Variants of a minibinder against a bacterial DUF2958 domain-containing protein

The target was a DUF2958 domain-containing protein with this sequence: MKLLSDEQAEKLPPLYATENIATKDKIVKIKFFTPDSNWTWYAVEYDKNEKIFFGFVNGHYPEWGYFSLEELEQIKGPLGLHIERDIHFKEQPFGQIKELQ

The starting binder was: QNLSEEEKRALVKEMFKINKRFRKGELSSDEAVSELEKIEKKVSFEEIRDEYREEAEKYSVSERRVFGYALFKANKGIGASPKFPAFLFQLN

This is the structural model for those sequences.
Amino acid sequence: MKLLSDEQAEKLPPLYATENIATKDKIVKIKFFTPDSNWTWYAVEYDKNEKIFFGFVNGHYPEWGYFSLEELEQIKGPLGLHIERDIHFKEQPFGQIKELQ
Amino acid sequence: QNLSEEEKRALVKEMFKINKRFRKGELSSDEAVSELEKIEKKVSFEEIRDEYREEAEKYSVSERRVFGYALFKANKGIGASPKFPAFLFQLN
């Protein structure tokens, strides 16, 4: 499965574009997850040239940071499964994401 | 390489000094990345994660975001995964 369509890439604001928006109010547009582990990535900003996201990652530690589209596309989990985009995830403010509460 | 807690904190403080020099214009982006890579050869970010997070709390979110990007680039773009966590800071 393609993790990021061109249409989705166009909808993401560039890096630093949400810096002045409160964390709870930042719009998470895309969620990626490991189908064979417990990692999730919540993308808020994206640089189309570098293919780098800024967002929230819930894995070993729940933290904000940067992650690479190309690395996500290459990674396999412990059972050999690739990372997937959650096609049922609706964009919403970070503070409203129920699974993070 | 089993560094002491004091040695880890000293390396983390060195990392933030590199960032300060970069923000002051004393280092170029490439120079700052090169200096961070030298520290990376001594210790992995995972080994100093707790010390990094403690020190980072002394800095603003804007400062942490800029430094987090430089650190991400110094790690050759290795991102958040089960093998290579890329977590750099918490937001307020």

All structures and effects on binding were computed with a model rather than measured.

Round 1 tried F87D/F89L, and the predicted effect was negative. In the binder's C-terminal loop, Phe87 had rested against target Val57 and Glu63, while Phe89 had touched target Phe54 and paired its backbone with Trp64. The variant could not be placed reliably. An aspartate near target Glu63 may have been repelled, but neither swap was tested alone.

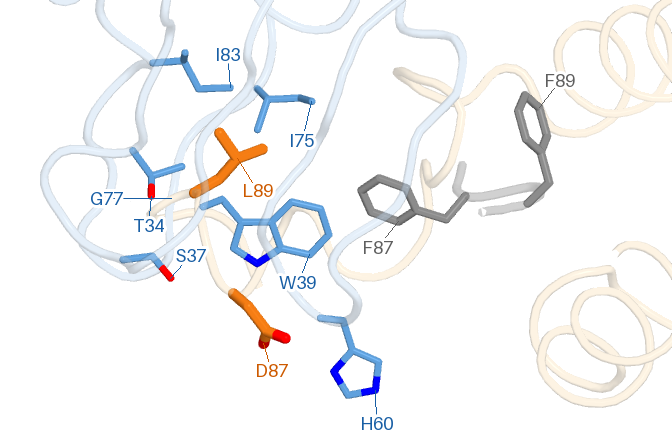
F87D/F89L laid onto the earlier pose, with old side chains gray, new ones orange and target residues, including Trp39, His60 and Ile75, blue. These views use one predicted model apiece and draw its polar contacts as dashes; a bond that most other predictions lack is treated as absent in the text.

In round 2, R65Y was computed to be strongly unfavorable. Arg65, on the binder's fourth helix, had lain against target Tyr16 and Phe54, formed a salt bridge with Glu45 and hydrogen bonded to Tyr66. The variant had no dependable pose. Tyrosine offered a ring for the aromatic neighbors, but probably could not replace the charged, hydrogen-bonding tip of arginine.

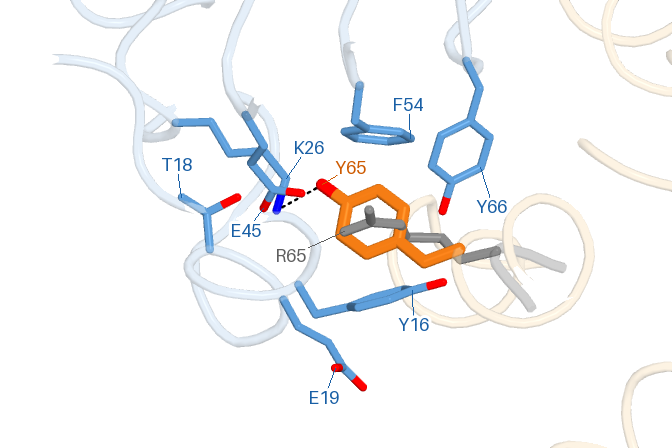
R65Y among target Tyr16, Glu45, Phe54 and Tyr66.

Round 3 made the loop swap S81E, with a neutral predicted effect. Binder Ser81 had touched target Ile75, whereas the glutamate found no lasting partner. Binder Gly79 and Ala80 also lost contacts with target Glu71, Trp41 and Val57, while binder Leu88 gained a backbone hydrogen bond with target Trp64. Either these changes offset each other or they mattered little.

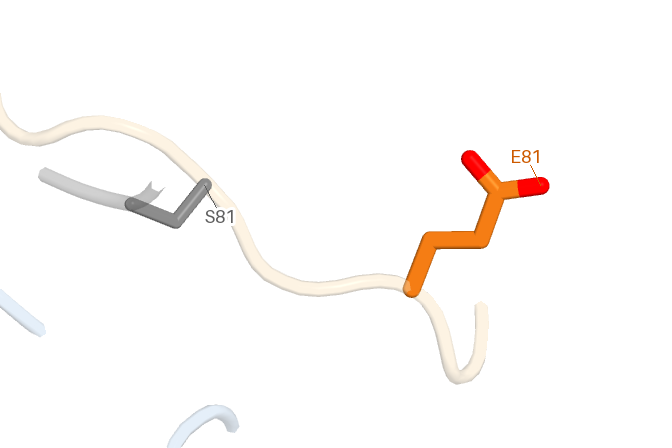
S81E with the old binder laid onto the new pose and no target residue near enough to draw.

With A80S in round 4, predicted binding was again about level. Binder Ala80 had made a backbone hydrogen bond to target Trp41 and touched Val57, and serine kept neither contact. Binder Gly79, Ser81 and Pro82 also let go of target Glu71, Ile75 and Trp39, respectively. This suggested that the stretch of loop contributed little.

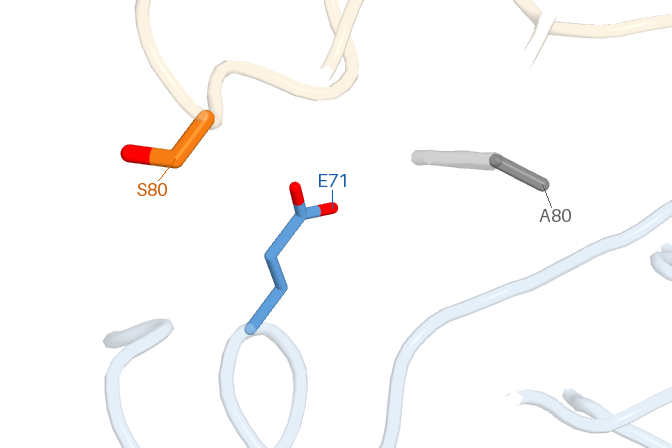
A80S near target Glu71, with the old binder laid onto the new pose.

Round 5 tried R65L, and the modelled interface deteriorated sharply. No trustworthy pose emerged. Leucine might have mimicked the nonpolar stem of binder Arg65 against target Tyr16 and Phe54, but its side chain had nothing to pair with Glu45 or hydrogen bond to Tyr66. The starting design remained the running best.

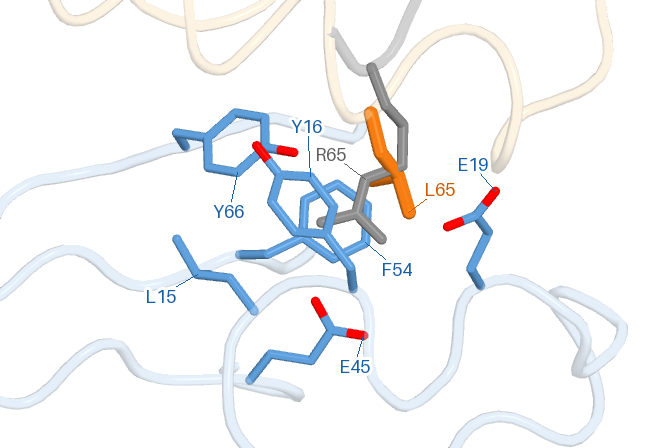
R65L with target Tyr16, Glu45, Phe54 and Tyr66.

The F89V variant of round 6 was predicted to bind more tightly. Binder Val89 preserved the contact with target Phe54 and the backbone pairing with Trp64, and added packing against Tyr66. Its small, beta-branched side chain may have suited an extended segment lying along a target strand. Elsewhere, binder Phe72 gained target Ser68, while binder Arg53 lost its salt bridge to target Glu63, and binder Gly79 and Pro82 lost contacts with target Glu71 and Trp39. F89V was carried forward.

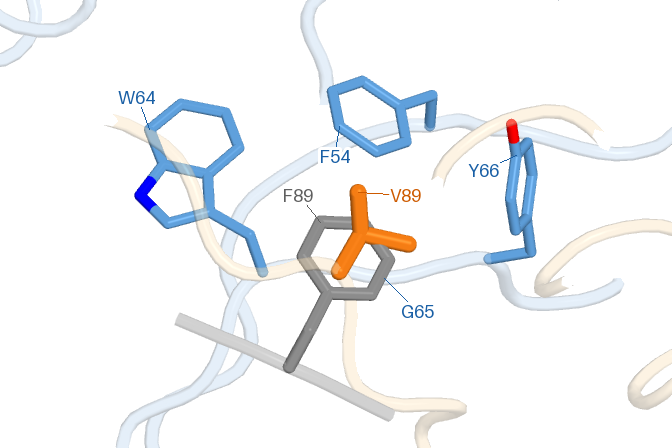
F89V beside target Phe54, Trp64, Gly65 and Tyr66.

Round 7 added R65D to the running best, with a strongly negative predicted effect. The model could not settle on a bound arrangement. Aspartate was presumably too short to reproduce the packing of binder Arg65, and would have faced target Glu45 with a like charge where there had been a salt bridge.

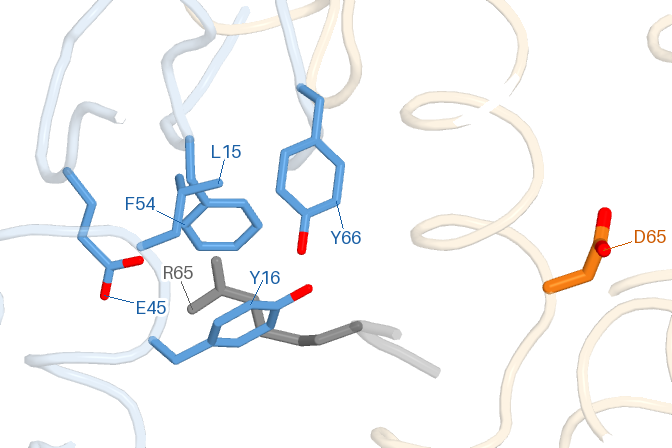
R65D laid onto the earlier pose, near target Tyr16, Glu45, Phe54 and Tyr66.

V66L, in round 8, was computed to be neutral. On the binder's fourth helix, Val66 had only grazed target Tyr16. The longer leucine packed against that ring, but binder Leu88 lost its contact with target Glu63. The fuller packing brought no net benefit, and the swap was not kept.

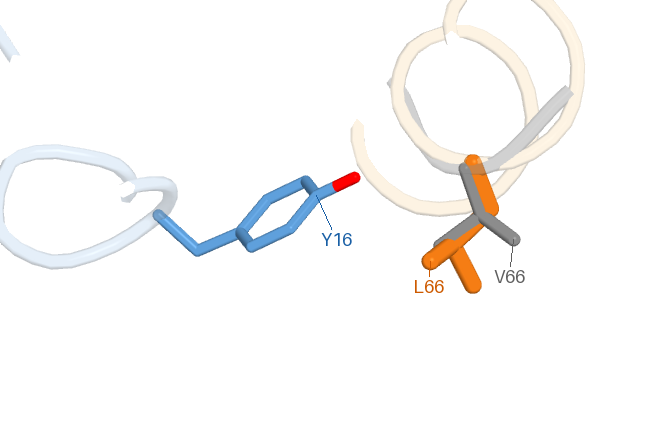
V66L next to target Tyr16.

Round 9 tried F84P, and the modelled interface improved. Phe84 in the binder's loop had made only glancing contact with target Trp39, whereas proline nestled against Trp39, Trp41 and Ile75. Its compact ring probably fitted the tryptophans better and may also have stiffened the loop. Although binder Leu91 lost contact with target Phe54, F84P joined F89V in the running best.

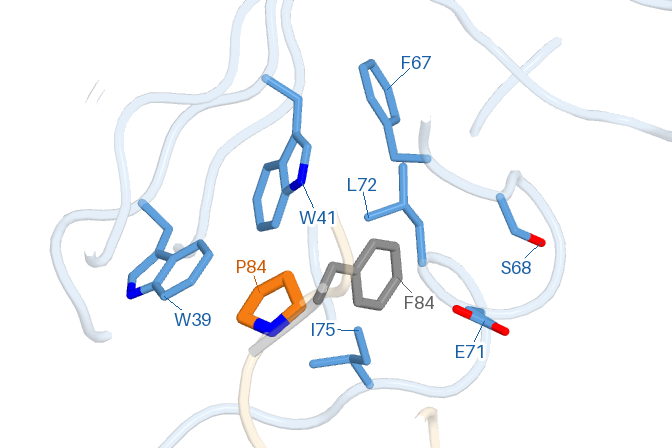
F84P with target residues including Trp39, Trp41 and Ile75.

In round 10, E40L/Y69L was computed to be favorable. Position 40, on the binder's second helix, had no persistent target contact with either residue. On the fourth helix, Leu69 met the same target residues as the tyrosine had, namely Leu15, Ile52 and Tyr66. Binder Leu91 regained target Phe54, and binder Lys83 lost target Trp39. Leucine may have fitted the nonpolar patch more easily, or Leu40 may have helped the binder's own fold, but the effects were not separated. Both swaps were carried forward.

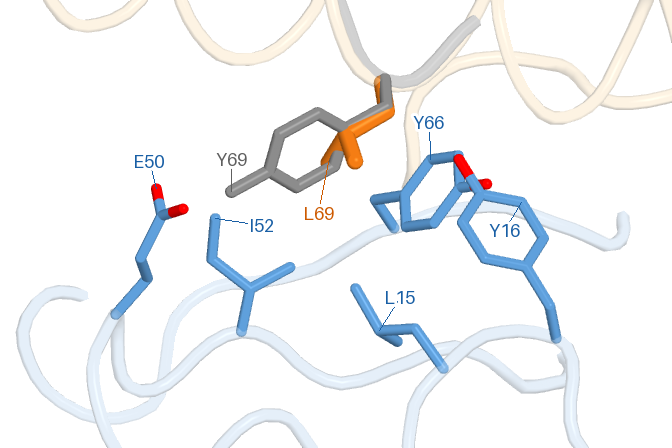
Y69L among target Leu15, Tyr16, Glu50, Ile52 and Tyr66.

Round 11 combined S62Y/R65M, and the variant was predicted to bind far more weakly. On the fourth helix, binder Ser62 had hydrogen bonded to target Glu19, and binder Arg65 had held its network with target Tyr16, Glu45, Phe54 and Tyr66. The new contacts were uncertain for lack of a reliable pose. Judging from earlier rounds, losing the arginine could have been enough, though the share due to Tyr62 remained unknown.

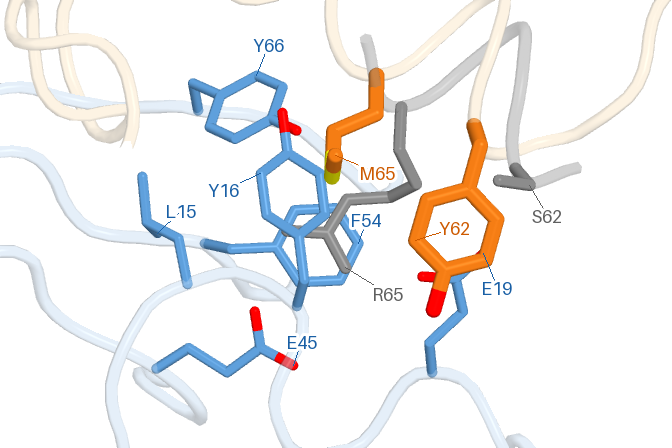
S62Y/R65M laid onto the earlier pose, near target Tyr16, Glu19, Glu45 and Tyr66.

V66K in round 12 left predicted binding essentially unchanged. In the running best, binder Val66 now rested on target Tyr16, and lysine did likewise, probably through the nonpolar part of its side chain. Its charge formed no salt bridge with the target, and valine stayed.

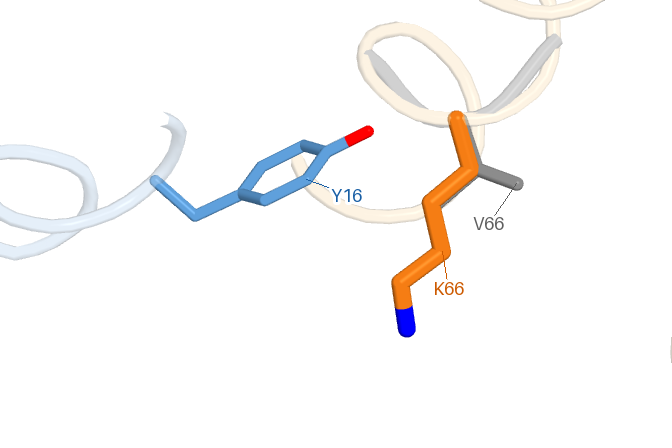
V66K beside target Tyr16.

Round 13 tried V66K/P82H, and the predicted effect was neutral too. Binder Lys66 again lay against target Tyr16, while loop position 82 had no stable target contact as either proline or histidine. Since V66K alone had been neutral, P82H appeared to matter little. Neither swap was kept.

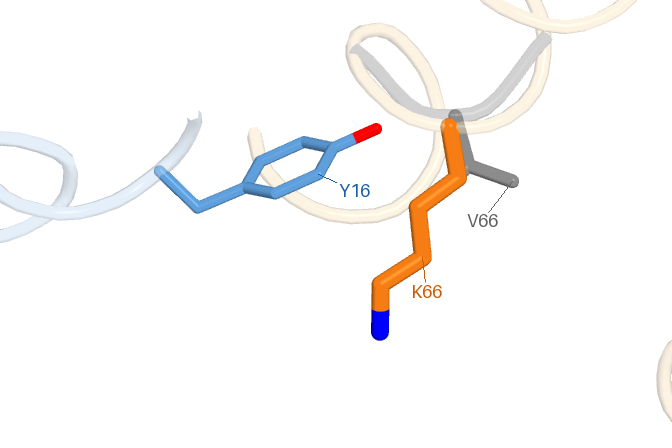
The V66K swap of this pair, with target Tyr16.

With F72L in round 14, the modelled interface deteriorated severely. Phe72, on the binder's fourth helix, had spread across target Ile52, Tyr66, Phe67 and Ser68, and the leucine variant could not be positioned with confidence. Nonpolar character alone seemed insufficient here, where the broad, flat ring was probably needed to cover the surface.

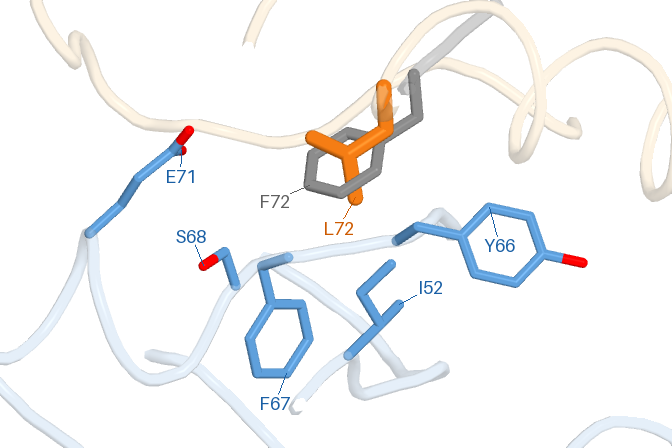
F72L with target Ile52, Tyr66, Phe67 and Ser68.

Round 15, F72L/L88A, was computed to be highly unfavorable. Besides removing the ring of binder Phe72, it shortened Leu88, a loop residue that had leaned on target Glu63. Again there was no credible pose. F72L had caused a large loss by itself, so little could be concluded about L88A.

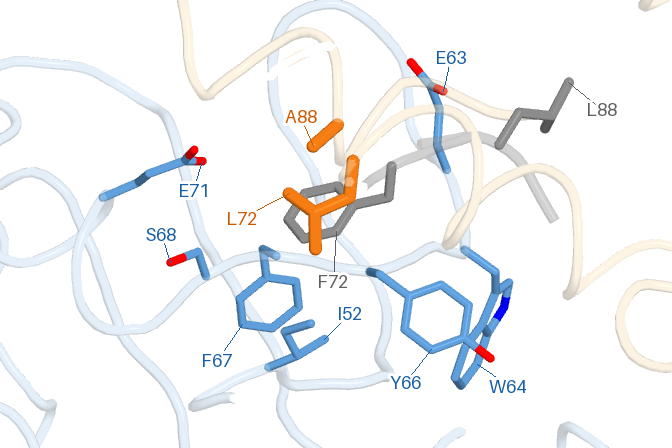
F72L/L88A with target residues including Ile52, Glu63, Tyr66 and Phe67.

In round 16, the L69I variant was predicted to bind much more weakly. Binder Ile69 still touched target Ile52 and Tyr66 but no longer reached Leu15, which both leucine and tyrosine had contacted. Branching right next to the backbone may have kept isoleucine from filling the patch, and may also have suited the helix less well. Leu69 was retained.

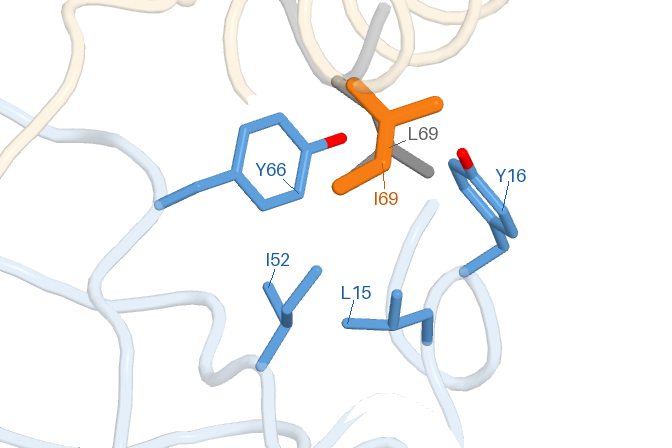
L69I among target Leu15, Tyr16, Ile52 and Tyr66.

Round 17 tried R65F, and the predicted effect was strongly negative. The variant gave no reliable pose. Phenylalanine might have packed against target Tyr16 and Phe54 as binder Arg65 had, but its ring could supply neither the salt bridge to Glu45 nor comparable hydrogen bonding to Tyr66, which likely explained the loss. The running best stood.

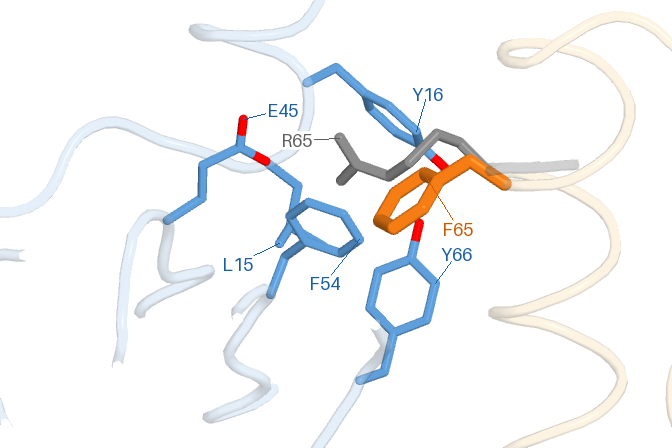
R65F laid onto the earlier pose, near target Tyr16, Glu45, Phe54 and Tyr66.

The best design overall carried E40L/Y69L/F84P/F89V, had a confidently modelled interface and was predicted to bind far more tightly than the start. Its sequence was: QNLSEEEKRALVKEMFKINKRFRKGELSSDEAVSELEKILKKVSFEEIRDEYREEAEKYSVSERRVFGLALFKANKGIGASPKPPAFLVQLN

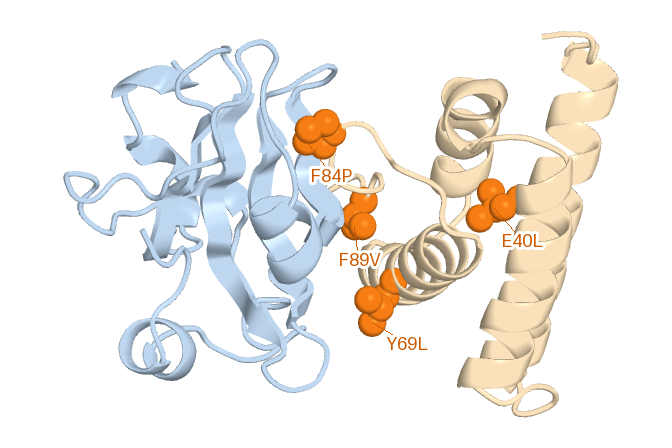
The whole final complex, with the target pale blue, the binder pale orange and the side chains of E40L/Y69L/F84P/F89V as orange spheres.

Overall, the predictions favored a binder whose fourth helix and C-terminal loop converged around target Tyr66. On the helix, they called for arginine at 65 to pair with target Glu45 amid aromatic residues, leucine at 69 to span target Leu15, Ile52 and Tyr66, and a phenylalanine ring at 72. In the loop, they preferred compact nonpolar residues to phenylalanine at two places: proline at 84 against target Trp39 and Trp41, and valine at 89, with its backbone paired to target Trp64. Binder Arg49, Ser62 and Lys73 supplied polar partners for target Glu63, Glu19 and Glu50, though none was tested alone.

The swaps tried at binder positions 66 and 80 to 82 made little computed difference. What the predictions argued against was replacing Arg65 with an aromatic, aliphatic or acidic residue, reducing Phe72 to leucine, putting isoleucine at 69 and, less severely, combining aspartate at 87 with leucine at 89.